An aspartate in a lysine-flanked loop marks this binding site, which also takes in a helix and a stretch of strand. The target is a peptidase propeptide and YPEB domain-containing protein from Aquificota, possibly just one domain of it.

Target sequence: MLFQKSFWLNLVLLVGFSFSCPASISIEDAIRIAKPYVGEVIHSSKGQSKKTGECYYRVRGTEGTALIDAKDGKLIRFYRSR

The binder is a nanobody, numbered sequentially along its chain rather than by an antibody scheme.

Starting sequence: EVQLVESGGGLVQPGGSLRLSCTASGMIFNFISMGWYRQAPGNQRELAATIYSRGLTIYADSVKGRFTISRDKNTVYLQMNSLKPEDTAVYYCHLQIIRRSGEYEDYWGQGTQVTVSS

Co-folded model of the target and the binder:
């Protein structure tokens, strides 16, 4: 009984990895943060870095694309469009 | 070079208030955000509050309604009301800027201790 419960808990943790990444800010906040840099927003999505496991929002607009840390709202990266 | 000078920490009883300030010295070209992170002993540094160049404010859930961030030129203030023992931490000023080259940089203050204890 205890071994089976312990195995199930470990299995749930493994199956649940990257199930959803933690975020303290909303996509709406990320859009507001990015707008001065990306212009009019065309597309936005949530992503997770394969290298660090950290969650981010990708906000693409008329002037470029910004990556915003989903935990604290920092600008991670900005790509200006031509 | 940019330097951040924090002040306003101290010891206060539960339910009390403190006002932190942080002034960025040096040339600020295009700042992105200024704000406050905090770190309690044995914990990771976490966001408390930040204000962006266009005035958007973001707060950690644990401080919403009690903390207010504001900015006047190169100085950011954190008004901390209804303080609780769990607010005890070293508070670090943080600045993110974008340079003319398109590179962004993060700056941190030395930290100021806030202790909430009866």
């Amino acid at each position: 009984m205890l071994f089976q419960k312990s195995f199930w808990l470990n299995l749930v943790l493994l199956v649940g990895f990257s199930f959803s990444c933690p975020a303290s800010i909303s996509i709406e906040d990320a859009i507001r943060i990015a707008k001065p840099y990306v212009g009019e927003v065309i597309h936005s999505s949530k992503g997770q870095s394969k290298k660090t496991g950290e969650c981010y929002y990708r906000v693409r607009g008329t002037e470029g694309t910004a990556l915003i840390d989903a935990k604290d709202g920092k600008l991670i990266r900005f790509y200006r469009s031509r | 070079e940019v330097q951040l000078v924090e002040s306003g920490g101290g010891l206060v009883q539960p339910g009390g208030s403190l006002r932190l300030s942080c002034t960025a010295s040096g040339m600020i070209f295009n700042f992105i955000s200024m704000g406050w992170y905090r770190q309690a002993p044995g914990n990771q540094r976490e966001l408390a509050a930040t204000i962006y160049s266009r005035g958007l404010t973001i707060y950690a859930d644990s401080v919403k309604g009690r903390f207010t961030i504001s900015r006047d030129k190169n100085t950011v203030y954190l008004q901390m009301n209804s303080l609780k023992p769990e607010d005890t931490a070293v508070y670090y000023c943080h600045l993110q800027i974008i340079r003319r080259s398109g590179e962004y940089e993060d700056y941190w203050g030395q930290g100021t201790q806030v202790t909430v204890s009866s």

Every structure and binding effect here is computed, not measured. Each variant is compared with the template, the best design so far, and all swaps are in the binder.

Problem: What happens to binding when the binder carries L56M in CDR2 and Y104D in CDR3?

Solution: It probably stays level, so the template stands. M56 keeps the target's I33 and trades its R32 for D29, while D104 gives up the tyrosine's packing on target R77. New contacts, including a salt bridge from the binder's D106 to target K74, may offset the losses.

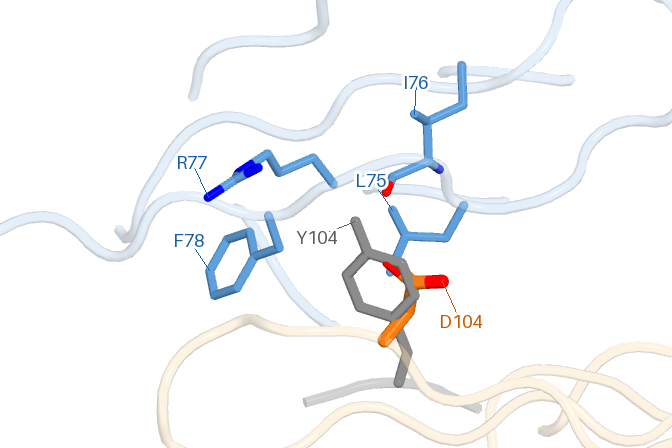
Y104D near target L75, I76, R77 and F78, with old side chains gray, new ones orange and target residues blue throughout. Throughout, dashed lines are the polar contacts of just the one model drawn; some don't hold up in repeat predictions, and the text doesn't count them.

Problem: Does the variant with T50R and L56F, both in CDR2, bind less well than the template?

Solution: No, it is predicted to bind far better and becomes the template. T50 had no steady contact, whereas the longer arginine hydrogen-bonds to the backbone of target D72. F56 rests on target R32 but leaves I33, and the binder's D106 pairs with target K74. Neither swap can claim the gain alone.

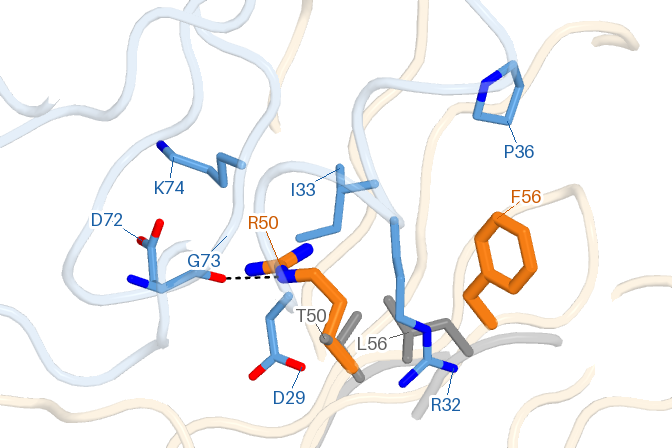
L56F and T50R beside target R32, I33 and D72.

Problem: Is the R54P version a better binder?

Solution: No, it is a poorer one in the model, and we drop it. In CDR2, R54 lies against P36 of the target's helix, which the short proline hardly reaches. Proline may also constrain the loop's shape.

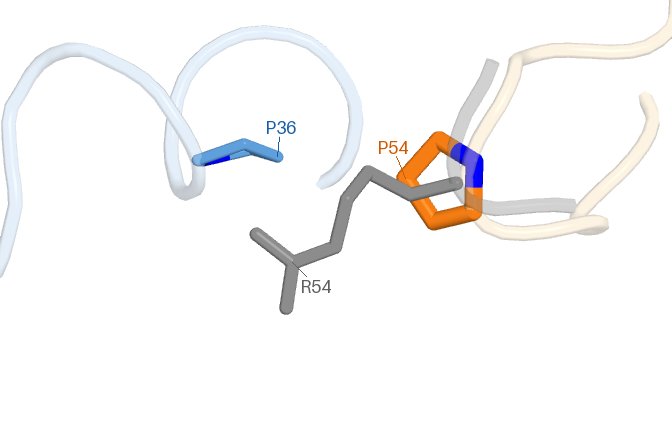
R54P beside target P36.

Problem: Do R50T and Y52N strengthen the binder's hold?

Solution: No, predicted binding gets much weaker, and the template stays. R50 bonded to the backbone of target D72, while Y52, also in CDR2, packed on target I33 and bonded to the G73 backbone. The variant has no reliable pose, so its contacts cannot be read.

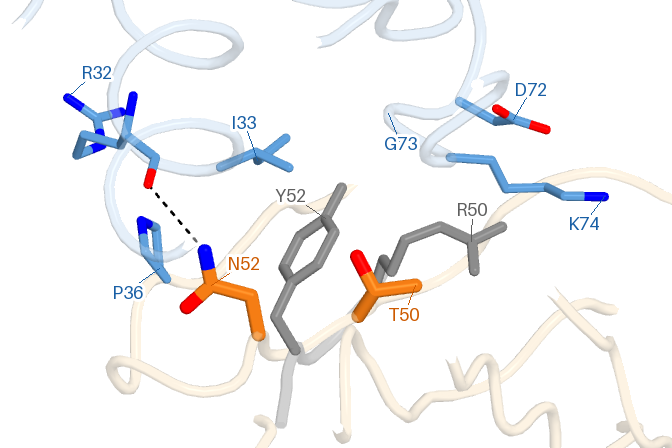
Y52N and R50T with target I33, D72 and G73.

Problem: Would you expect Y52W to loosen the hold?

Solution: Yes, the modelled hold loosens greatly, so tyrosine stays. Tryptophan still packs on target I33, but touches G73 without the hydrogen bond. The site seems to suit a ring tipped with a hydroxyl, which can pack and bond at once.

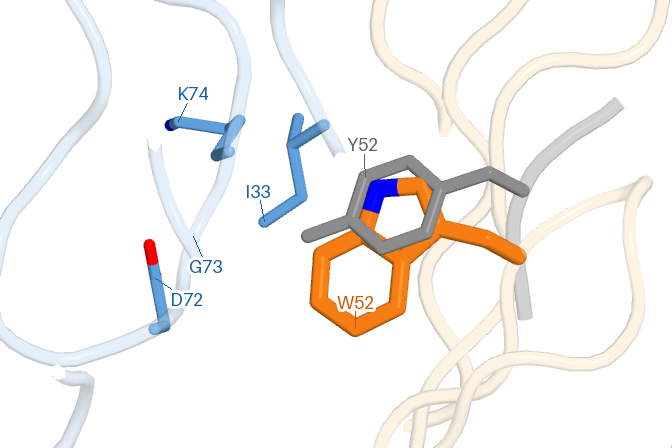
Y52W among target I33, D72, G73 and K74.

Problem: Do F56L and D106V improve or worsen binding?

Solution: They are predicted to worsen it sharply and are discarded. L56 touches target R32 and I33, but the uncharged V106 in CDR3 cannot keep the salt bridge to target K74. The binder's H94 loses that lysine too. Either swap could be responsible.

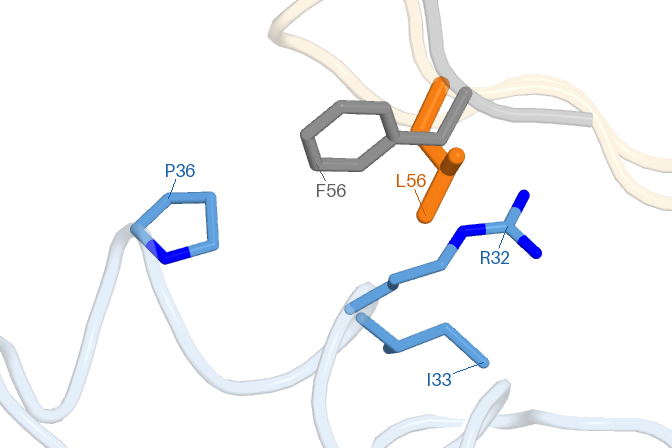
F56L against target R32, I33 and P36.

Problem: What happens when the binder carries R50K and F56Q?

Solution: Binding probably deteriorates, leaving the template in place. K50 keeps the charge but loses the bond to the target's D72 backbone. Q56 trades packing on target R32 for P36 and a bond to the I33 backbone. Its CDR2 neighbors add hydrogen bonds too, so extra polar contacts apparently need not mean a better fit.

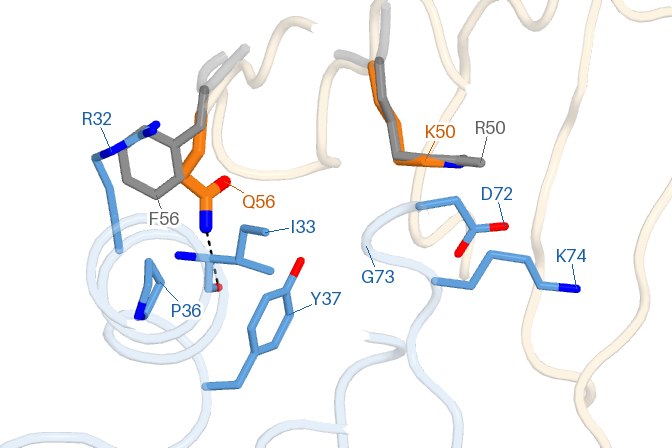
F56Q and R50K with target R32, I33, P36 and D72.

Problem: Does the Y52S, T57L variant bind less well than the template?

Solution: Yes, far less well by prediction, and it is set aside. No convincing pose emerges. T57 in CDR2 had no steady contact to lose, so the likelier cause is a serine too short to span target I33 and G73.

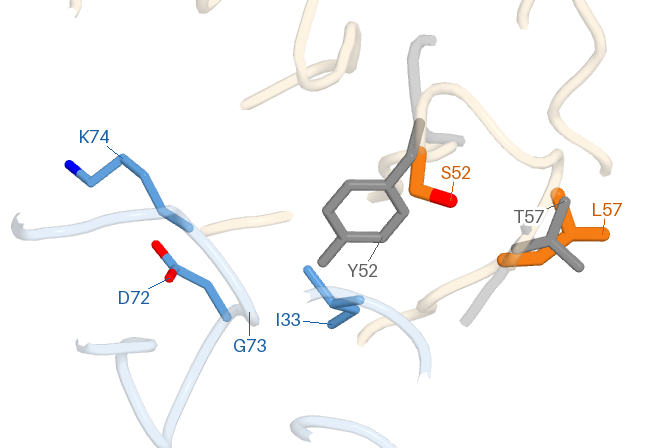
Y52S and T57L near target I33, D72, G73 and K74.

Problem: Do R50Y and S53H make a better binder?

Solution: No, the computed binder is far poorer, and the template holds. The swaps remove the arginine that bonded to target D72 and enlarge a CDR2 serine with no steady contact. Two new rings might crowd the loop, but the pose is too uncertain to tell.

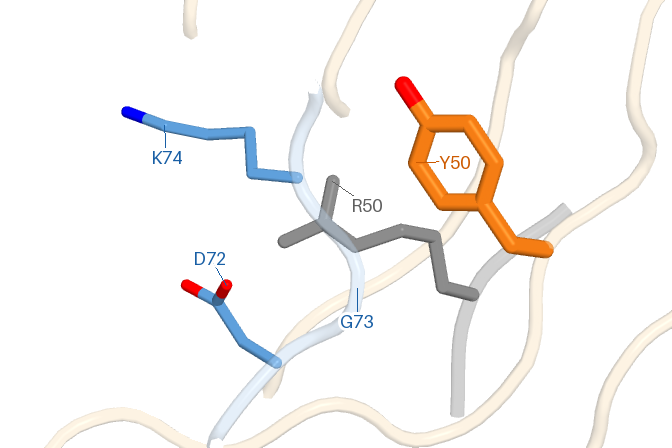
R50Y near target D72, G73 and K74.

Problem: Does I32K, in CDR1, strengthen the hold?

Solution: No, binding is expected to get much weaker, so isoleucine stays. The binder's I32 packs on target L75, whereas lysine shifts to the target's Y37. A charged side chain is probably a poor partner for that greasy leucine.

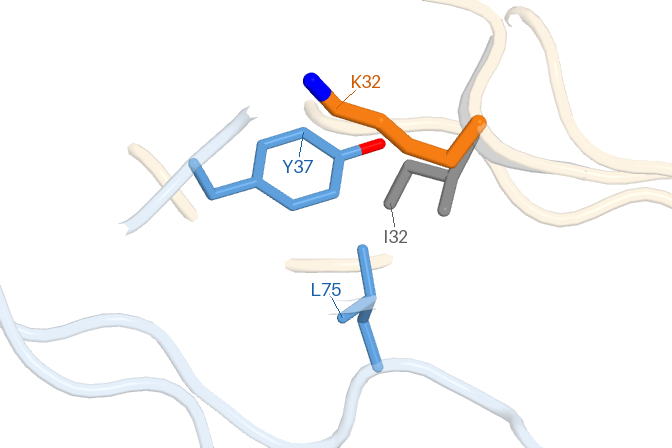
I32K with target Y37 and L75.

Problem: Would you expect Y104A to loosen the hold?

Solution: No, the model says it tightens, and this is the new template. Y104 packed on target L75 and R77 and bonded to the F78 backbone, while alanine only grazes L75 and I76. However, the binder's Q96 gains target L75, and its I98 gains L75 and F78. Removing the ring may let CDR3 settle closer, even though its D106 loses the salt bridge.

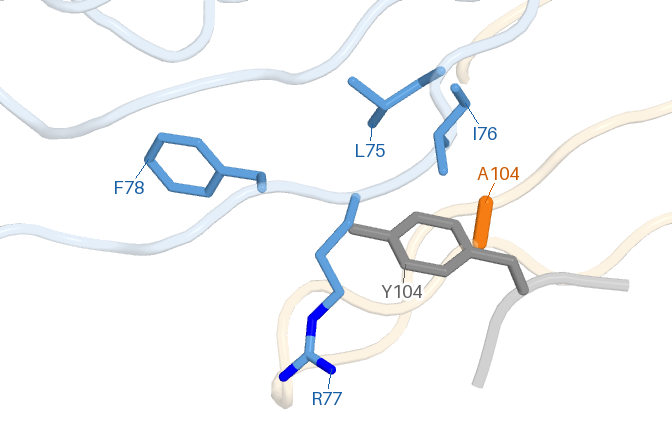
Y104A beside target L75, I76, R77 and F78.

Problem: Does Y52W improve or worsen binding on this template?

Solution: It worsens predicted binding and is not kept. Tryptophan again packs on target I33 and G73 without the backbone bond. The binder's R50 also loses its bond to target D72, suggesting that the larger ring disturbs its neighbor.

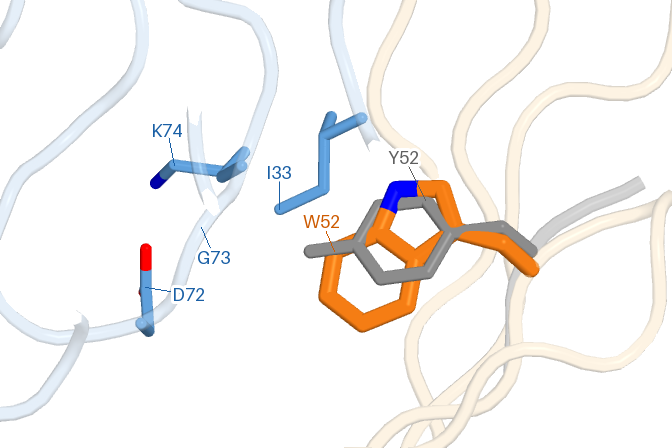
Y52W with target I33, D72, G73 and K74.

Problem: What happens when the binder carries R50T and E103Q?

Solution: Binding probably stays level, and the template is unchanged. T50 loses the bond to target D72, and the neutral Q103 in CDR3 loses the salt bridge to target R77. The binder's framework Y37 picks up target K74 and its A104 picks up L75, perhaps compensating. Neither lost contact looks essential here.

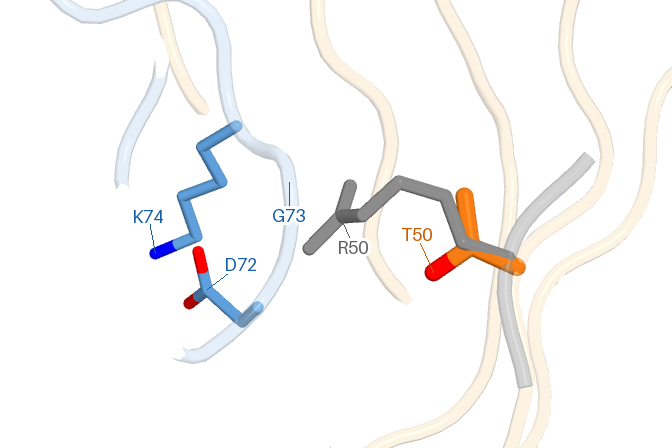
R50T near target D72, G73 and K74.

Problem: Does the I98L, A104Y variant bind less well than the template?

Solution: Yes, less well in the model, so neither swap is kept. The returning tyrosine regains target L75, R77 and F78, but L98 loses the isoleucine's packing on target Y37, L75 and F78. The binder's G102 also loses its backbone bond to target F78. This fits a bulky residue 104 displacing the rest of CDR3.

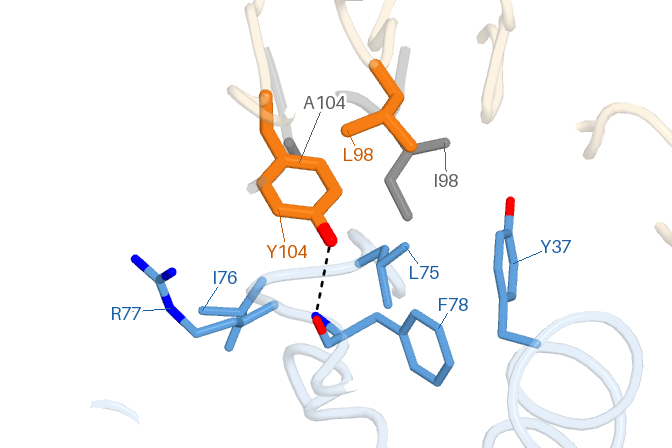
A104Y and I98L with target Y37, L75, R77 and F78.

Problem: Is the F56I version a better binder?

Solution: No, it is predicted to be poorer, and phenylalanine stays. In this template F56 covers target D29, R32 and I33, while isoleucine reaches only the last two. A broad ring seems to cover this helix face better.

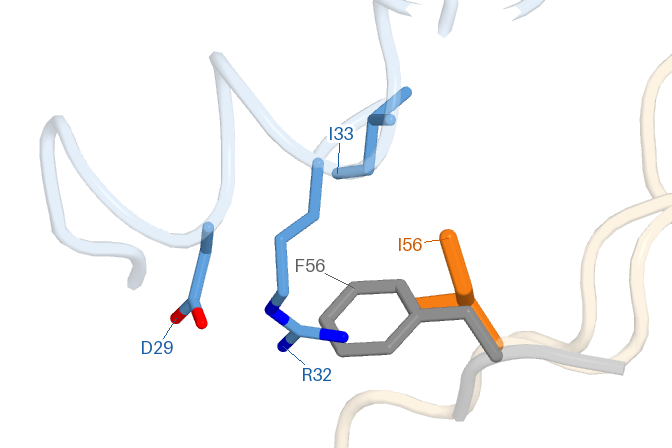
F56I against target D29, R32 and I33.

Problem: Do I58V and Q96L strengthen the hold?

Solution: No, computed binding gets much weaker, and we keep the template. V58 in CDR2 still touches target I25. L96 in CDR3 still packs on target K74 and L75 but cannot make glutamine's bond to the L75 backbone. That loss is the likelier cause, though it is not isolated.

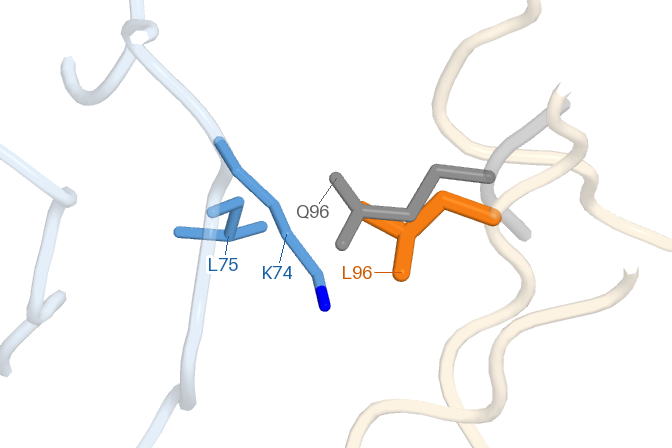
Q96L beside target K74 and L75.

Problem: Would you expect Y52N and Q96L to loosen the hold?

Solution: Yes, the predicted hold loosens greatly, and both are dropped. The swaps replace the side chains that bonded to the target's backbone at G73 and L75. Without a trustworthy pose, we cannot apportion the damage.

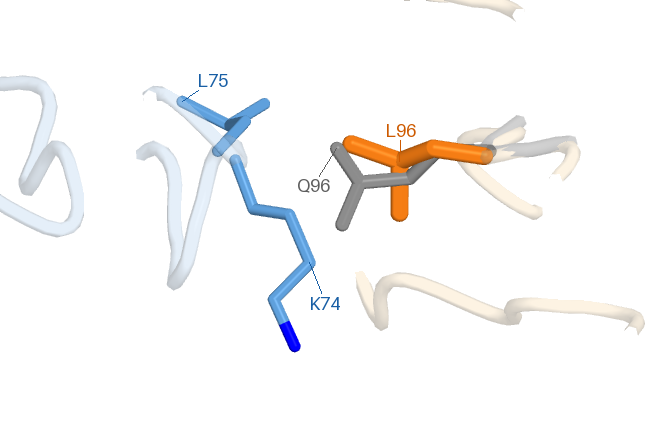
Q96L by target K74 and L75, with the variant laid onto the earlier design's pose.

Problem: Do F31L and I98L improve or worsen binding?

Solution: They improve it in the model, giving a new template. Residue 31 in CDR1 only brushes target Y37 before and after, and L98 keeps the isoleucine's packing on target Y37, L75 and F78. The contacts do not explain the gain. They do show that leucine can fit here when residue 104 is alanine.

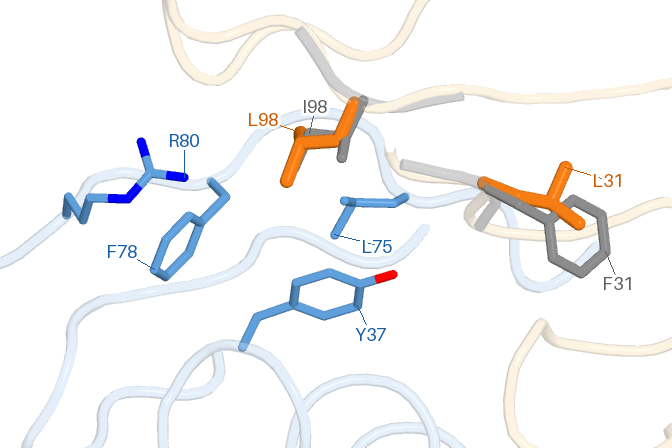
I98L and F31L near target Y37, L75, F78 and R80.

Problem: What happens when the binder carries R50T and H94Q?

Solution: Binding probably stays level, so the template stands. T50 barely reaches target D72, and Q94 in CDR3 loses most of the histidine's contact with target K74. The binder's Y37 takes up that lysine and its A104 forms a backbone bond with target I76, which may balance things.

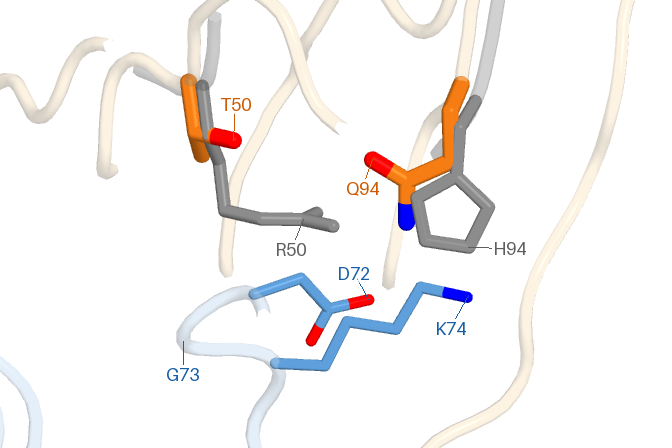
R50T and H94Q near target D72, G73 and K74.

The best design overall carries F31L, T50R, L56F, I98L and Y104A. It has a confidently modelled interface and is predicted to bind far better than the start.

Final sequence: EVQLVESGGGLVQPGGSLRLSCTASGMIFNLISMGWYRQAPGNQRELAARIYSRGFTIYADSVKGRFTISRDKNTVYLQMNSLKPEDTAVYYCHLQILRRSGEAEDYWGQGTQVTVSS

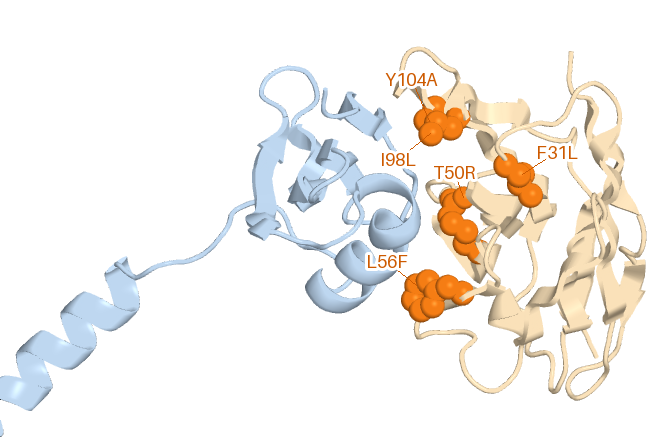
The final complex, with the target pale blue, the binder pale orange and side chains that differ from the start as orange spheres.

So what does this target want? The predictions favor side chains that hydrogen-bond to its loop backbone: tyrosine at binder position 52 for target G73 and, less certainly, glutamine at 96 for target L75. They favor hydrophobic residues at 32 and 98 around that leucine, plus phenylalanine at 56 and arginine at 54 against the helix. A small residue at 104 seems to leave CDR3 room to lie along the target's strand.

The binder's framework Y37 and L47 meet target D72 but were never varied. Its R50, H94 and E103 add contacts that appear replaceable in some combinations. The predictions argue against replacing the tyrosine at 52, and against lysine at 32, proline at 54, isoleucine at 56 or a return to tyrosine at 104.